# Changes to a nanobody at a site on a YHS domain protein

A tryptophan, set beside a tyrosine in a loop, was the most distinctive residue of the site on the target, a YHS domain protein from unclassified Verrucomicrobiota. All structures and binding changes described here were predicted by computation, not observed in experiments.

Target sequence, possibly one domain of the protein: MLAHAGTKEYNLPANKVAIQGYDPVTYFTLNKAVPGNPSFKAQNEGVTYYFSSAETLATFQASPSQYVPTYGGWCATAMAKGEKVEIDPKNFKVTNGRLFLFFNAWYGDAKKTWLKDEAGQETKADANWKKISGE

Starting nanobody sequence: EVQLVESGGGLVQAGGFLRLSCELRGSTLSYVGTAWFRQAPGKEREFVAGMGFSEKYEEFVKGRFTISRDNAKSTVYLQMSSLKPEDTAIYFCARAASGSSKPEVENFDYWGRGTQVTVSS

Structure prediction before any mutation:
């Protein structure tokens, strides 16, 4: 039995590649957003991830749940309001082992809003995502 | 069936002030961006200012125009000060398409009818 409704609520293009092809591991290991390479890829629960090296691919495959983004890859600040908003892969924060991604473009920088009350925003975003995704 | 309704345009002397209003009907304000564009006679429609998570202004209006919002009224405002004759244009309110990354005309799904601003010298 699936614990959630698959990937239909996730921030994914038709080819199911998450985070616009950015490496999910380097956020944690390097505190950096690094583009992945389609030659280094893995699937986890219906989502495709690209990696910048064989090493980050191997790291991911050893423990995938540690490196997947929160909220299906949607903007964390917007999820605190129950909304799905696209992200800039370079606008992120790792907090207590969780990867949060944020919008940063013509709308402004969603990370600034998040940082004003991270604990409160995270609580709201978690509740909203649970309702939306069924997770 | 989102509808955007602008108001507050008019004729003003150079150096003057106006506040434009954009009421969103059929939806509430959200972090999905709302923007002001303008179009002078014979010119292309150009981005002026927008907001979602924060505010963004084109260089030609920085320091003179301020965008703000009133969530209870579902309204976005453009406060214009130090107006110049070259600010004369029809001002349009627009709402970004979901997932939009750039404030270009084709990335907005909903547009108001516009409100005329005329600045006399």
């Amino acid at each position: 039995m699936l614990a959630h409704a698959g990937t239909k609520e996730y921030n994914l293009p038709a080819n199911k590649v998450a985070i616009q092809g950015y490496d999910p591991v380097t956020y944690f290991t390097l505190n950096k957003a690094v583009p992945g390479n389609p030659s280094f890829k893995a699937q986890n629960e219906g989502v495709t991830y690209y990696f910048s090296s064989a090493e980050t691919l191997a790291t991911f495959q050893a423990s995938p749940s540690q490196y997947v983004p929160t909220y299906g890859g949607w903007c964390a600040t917007a999820m605190a309001k129950g909304e799905k908003v696209e992200i800039d892969p370079k606008n992120f924060k790792v907090t207590n082992g969780r990867l949060f991604l944020f919008f940063n473009a013509w709308y402004g920088d969603a990370k600034k809003t998040w940082l004003k009350d991270e604990a409160g925003q995270e609580t709201k975003a978690d509740a909203n995502w649970k309702k939306i995704s069924g997770e | 069936e989102v509808q955007l309704v602008e108001s507050g345009g008019g004729l003003v002397q150079a150096g003057g002030f106006l506040r434009l209003s954009c009421e969103l009907r059929g939806s509430t304000l959200s972090y999905v961006g709302t923007a002001w564009f303008r179009q002078a006679p014979g010119k292309e429609r150009e981005f002026v200012a927008g907001m979602g998570f924060s505010e963004k202004y084109e260089e030609f209006v920085k320091g003179r125009f301020t965008i703000s919002r009133d969530n209870a009224k579902s309204t976005v405002y453009l406060q214009m000060s130090s107006l110049k004759p070259e600010d004369t244009a029809i001002y349009f309110c627009a709402r970004a398409a979901s997932g939009s990354s750039k404030p270009e005309v084709e990335n907005f799904d909903y547009w108001g009818r516009g409100t005329q601003v005329t600045v006399s010298s």

Each variant was made from the current lead, the best nanobody so far, and compared with it. Numbering is sequential along each chain rather than by an antibody scheme, and residues belong to the nanobody unless marked as the target's.

## 1. Y31V + T34F

Both changes lay in CDR1 of the starting design, which had no reliable binding pose and thus no assignable contacts. Predicted affinity was essentially unchanged. The variant could not be placed with confidence either, and the starting design remained the current lead.

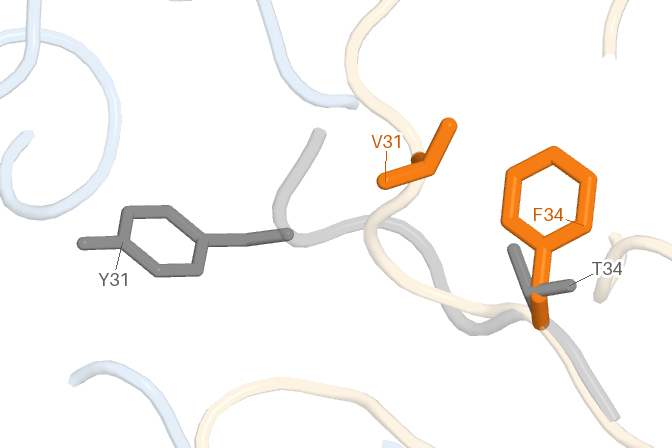
Y31V + T34F, with the old binder laid onto the new pose, old side chains in gray and new ones in orange; target residues, blue in close-ups, were too distant to draw. In every panel, a dashed line is a polar contact in that particular model; the discussion ignores those that don't recur across predictions.

## 2. S30G + S101I

Two serines with no assignable contacts were replaced, in CDR1 and CDR3. The pair was predicted to strengthen binding and became the current lead. In the pose that emerged, I101 rested against target A105, while G30 grazed target K81 and E83. Added nonpolar surface or a more flexible CDR1 may have helped, but neither change was tested alone.

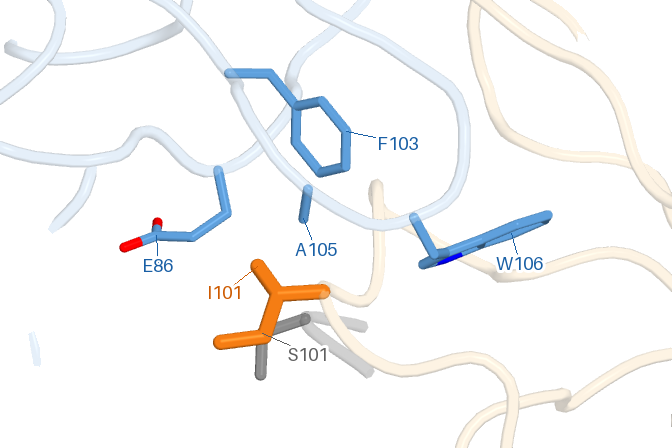
S101I, shown with target E86, F103, A105 and W106.

## 3. Y31F + F53Y

Y31 in CDR1 had lain against the target's helical residues T77, K81 and T113, with a backbone hydrogen bond to target E83. F53 in CDR2 had contacted target T77, F103, Y107, G108 and A110, pairing backbones with target Y107. Predicted binding was much weaker, and no reliable pose remained. Removing a hydroxyl at 31 may have cost a polar interaction, or adding one at 53 may have crowded a largely nonpolar pocket.

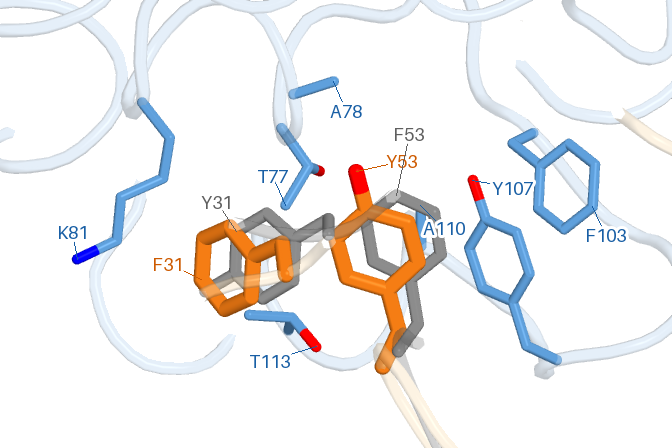
Y31F + F53Y, with target T77, K81, F103, Y107, A110 and T113.

## 4. Y31P

Proline replaced the tyrosine that had touched target T77, K81 and T113. The change was expected to reduce affinity, and the pose became uncertain. Proline lacks both an aromatic ring and a backbone NH, so it probably compromised the packing and perhaps the hydrogen bond to target E83.

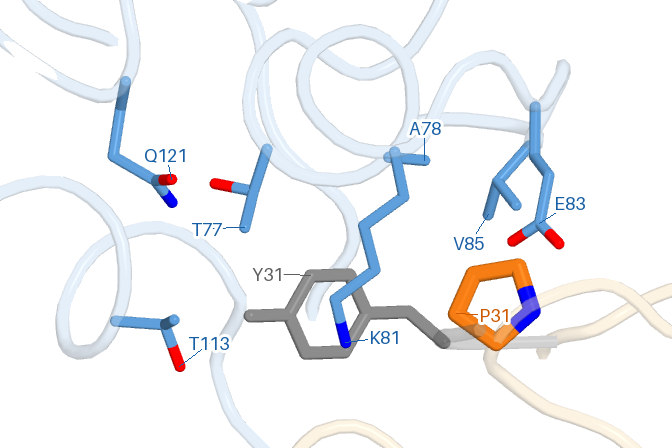
Y31P among target T77, K81, E83 and T113.

## 5. G52M

G52 in CDR2, which had only brushed target Y107, became methionine. Predicted affinity was lower, with no dependable pose. A long side chain may not have fitted so close to F53 and the target loop.

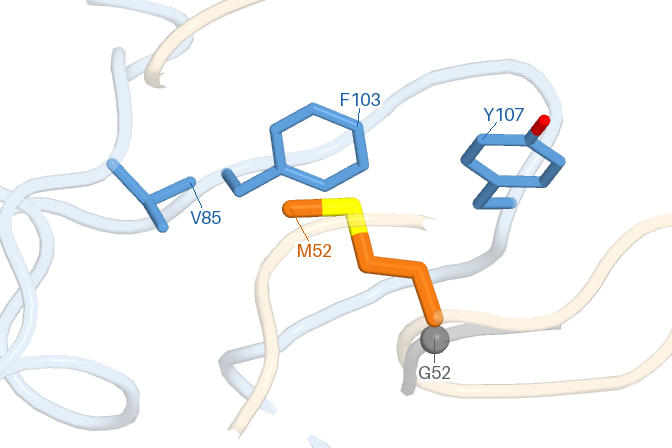
G52M beside target V85, F103 and Y107.

## 6. I101S + F108L

In CDR3, I101 had contacted target A105, and F108 had leaned on target W106. Changing both was predicted to diminish binding, and the nanobody could no longer be placed reliably. Less nonpolar surface against this target loop was a plausible cause, though either change could have been responsible.

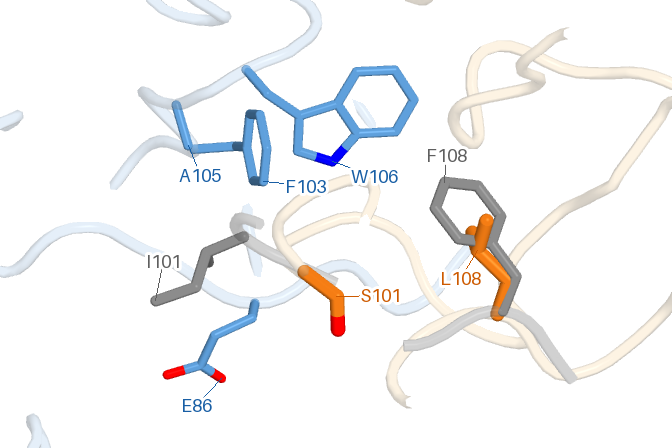
I101S + F108L laid onto the earlier design's pose, with target E86, F103, A105 and W106.

## 7. S54V

The backbone of S54 in CDR2 had hydrogen-bonded to that of target Y107. With valine there, predicted binding was weaker and the pose was unresolved. A β-branched side chain may have disfavored the loop shape needed for this pairing.

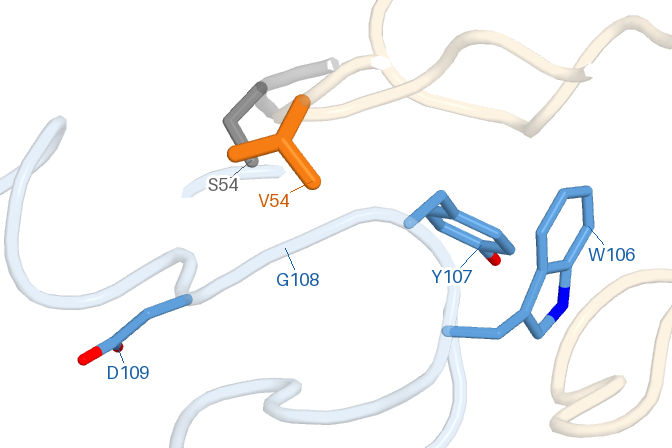
S54V next to target W106, Y107, G108 and D109.

## 8. V32K + E55T

V32 in CDR1 had met target E83 through packing and a backbone hydrogen bond, whereas E55 in CDR2 had no consistent partner. Together the changes were expected to enhance affinity greatly, and the variant became the current lead.

K32 kept both interactions and also reached target V85. In CDR3, S98 gained contact with target W74, and I101 with target E86. Adding a positive charge and removing a negative one may have suited this glutamate-bearing target loop, although K32 formed no modelled salt bridge. The two contributions were not separated.

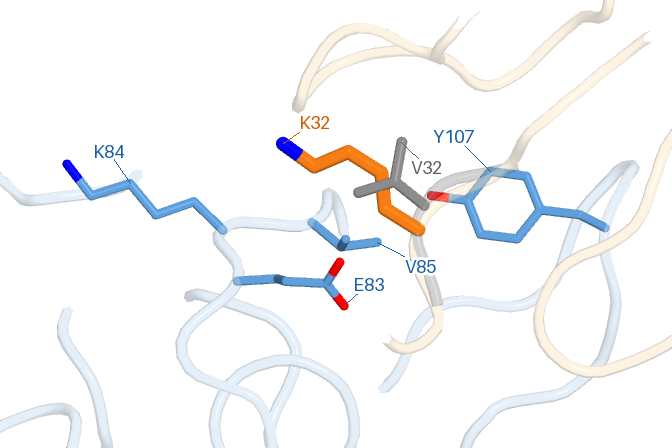
V32K, shown with target E83, K84, V85 and Y107.

## 9. Y31G

Glycine removed the side chain that had spanned target T77, K81 and T113. Predicted affinity was far lower, and no trustworthy pose was found. Because glycine can still make backbone hydrogen bonds, the result suggested that the tyrosine side chain itself mattered.

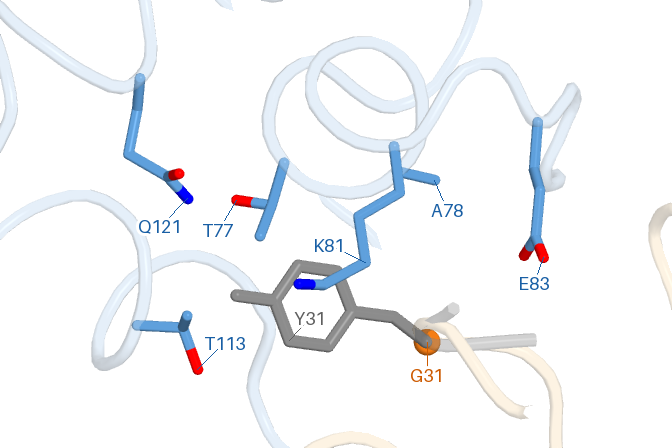
Y31G among target T77, K81, E83 and T113.

## 10. G52I + P103I

G52 had skimmed target Y107, and P103 in CDR3 had sat against target W106. Isoleucine at both positions was predicted to weaken binding sharply, leaving the pose undefined. Crowding at 52 would agree with variant 5, and losing proline may also have loosened CDR3.

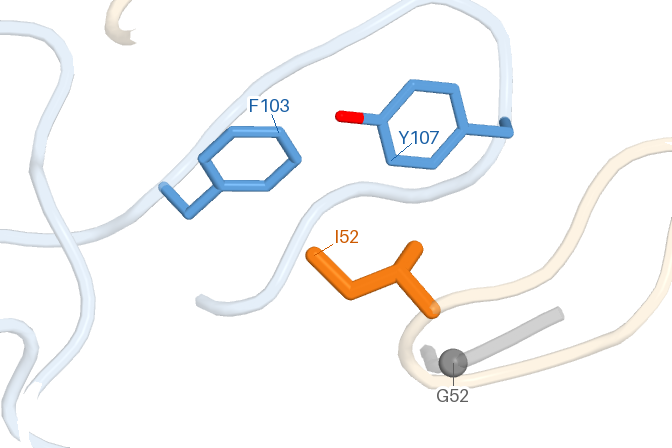
G52I beside target F103 and Y107.

## 11. Y31L + F108G

Y31 had engaged target T77, K81, E83 and T113, while F108 had contacted target W106. Predicted binding was far weaker. L31 retained only target K81, and G108 made no lasting contact. K32 lost its hydrogen bond to target E83 and its contact with target V85, and F53 lost target G108. A new hydrogen bond from K56 to the backbone of target A105 apparently could not offset the removal of two aromatic rings.

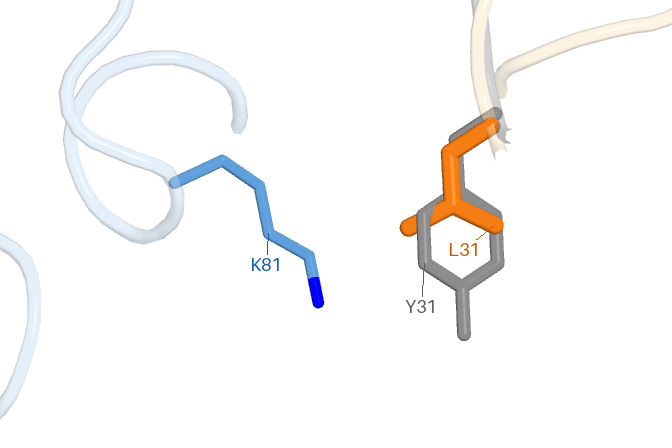
Y31L with target K81, the old binder laid onto the new pose.

## 12. G52L + S98K

G52 had lightly touched target Y107. S98 in CDR3 had nestled against target W74 and K84, hydrogen-bonding to the backbones of target K84 and E86. The variant was expected to reduce affinity substantially and gave no reliable pose. Lysine probably could not reproduce serine's short-range bonding, and leucine again added bulk at 52; either could explain the loss.

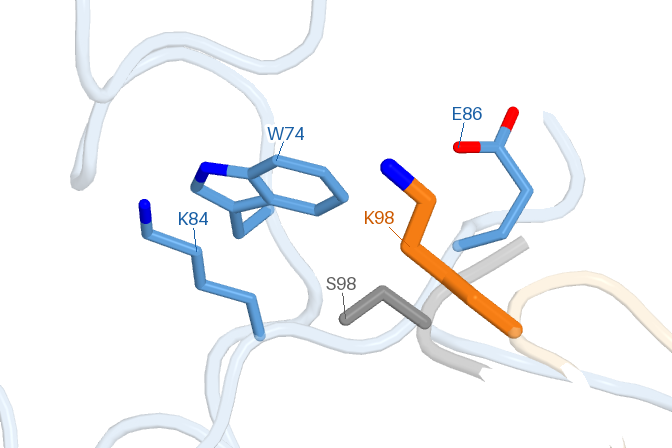
S98K, shown with target W74, K84 and E86.

## 13. A35V

A35 in CDR1 had pressed against target W106. Enlarging it to valine was predicted to diminish binding markedly. V35 held no stable target contact, and Y31, K32 and F53 lost their packing against target T113, V85 and Y107, respectively. S54 gained hydrogen bonds to the backbones of target Y107 and G108. The extra methyl groups seemed to leave too little room for the tryptophan, shifting the interface.

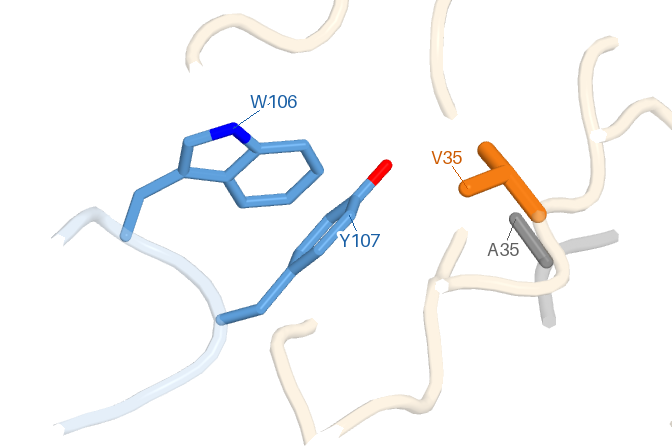
A35V beside target W106 and Y107.

## 14. G30R + G33I

These CDR1 glycines had made only glancing contacts, G30 with target K81 and E83, and G33 with target W106 and Y107. Predicted affinity was much lower, and placement became uncertain. One or both glycines may have provided clearance or a backbone shape that larger residues could not.

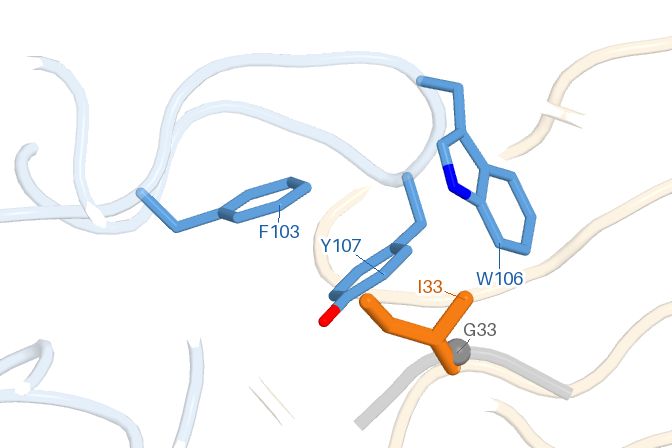
G33I laid onto the earlier design's pose, with target F103, W106 and Y107.

## 15. I101P

I101 had rested on target E86 in the current lead. Proline was predicted to weaken binding considerably. P101 only grazed target A105 and W106. Although S100 gained a backbone hydrogen bond to target W106, K32 lost target V85 and S98 lost target W74. Proline's constrained backbone probably reshaped CDR3.

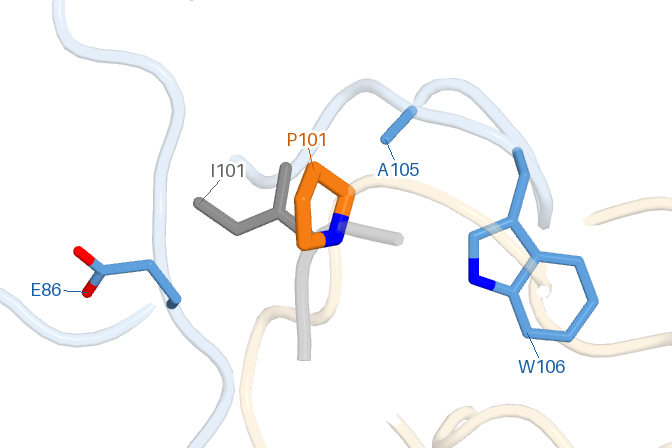
I101P, shown with target E86, A105 and W106.

## 16. G30S + K32V

Two starting residues returned, replacing G30, which had brushed target K81 and E83, and K32, which had engaged target E83 and V85. Predicted binding was much weaker, with no dependable pose. This implied that G30, K32 or both mattered, since the retained T55 and I101 were not sufficient.

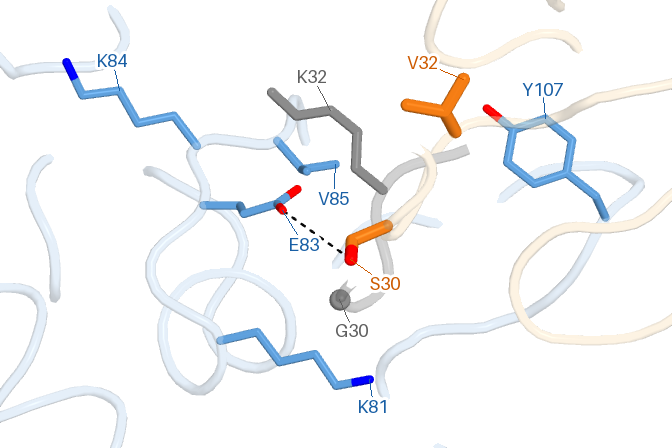
G30S + K32V, with target K81, E83, K84, V85 and Y107.

## 17. T28I

T28 in CDR1 had been in marginal contact with target E83. Isoleucine was predicted to boost binding, and this variant became the current lead. I28 lightly touched target K81 as well as E83. It may have covered some of their aliphatic surface, but such faint contacts did not clearly explain the gain.

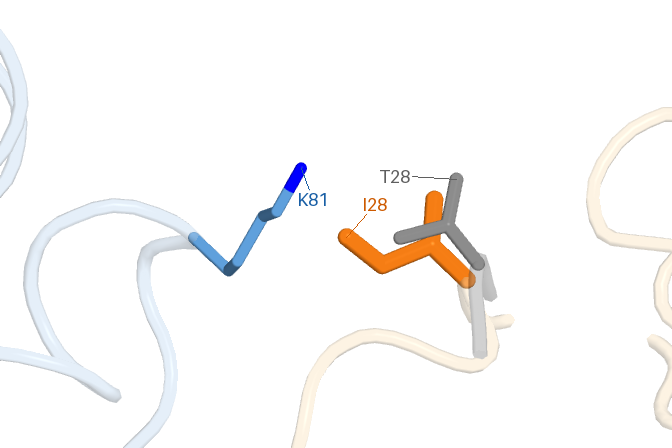
T28I beside target K81.

## The resulting design and its interface

Variant 17 was the best overall, carrying T28I + S30G + V32K + E55T + S101I. Its interface was modelled with confidence, and its predicted affinity was far higher than that of the starting design.

Final nanobody sequence: EVQLVESGGGLVQAGGFLRLSCELRGSILGYKGTAWFRQAPGKEREFVAGMGFSTKYEEFVKGRFTISRDNAKSTVYLQMSSLKPEDTAIYFCARAASGSIKPEVENFDYWGRGTQVTVSS

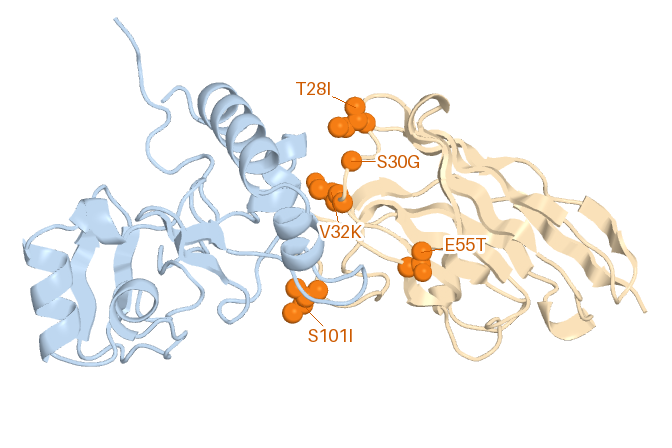
The whole final complex, with the target in pale blue, the binder in pale orange and side chains that differ from the start as orange spheres.

The predictions favored a binder that surrounded target W106 while leaving it room. Small A35 packed against it alongside F47, K56, P103 and F108, and S100 added a hydrogen bond. They also favored two aromatic anchors: tyrosine at 31 against the target helices, and phenylalanine at 53 among target T77, F103, Y107 and A110, although 53 was never changed alone. The backbones of F53 and S54 paired with target Y107.

Along the target loop from E83 to E86, the favored design offered positive charge through K32 and R95, the latter in an untested salt bridge with target E83. It also placed a small hydrogen-bonding serine at 98, with isoleucines at 28 and 101. The predictions argued against removing the ring at 31, proline at 31 or 101, valine at 35 or 54, and bulk at 52. Paired changes also suggested keeping glycine at 30 and 33, since even a residue that scarcely touches the target may need to stay small.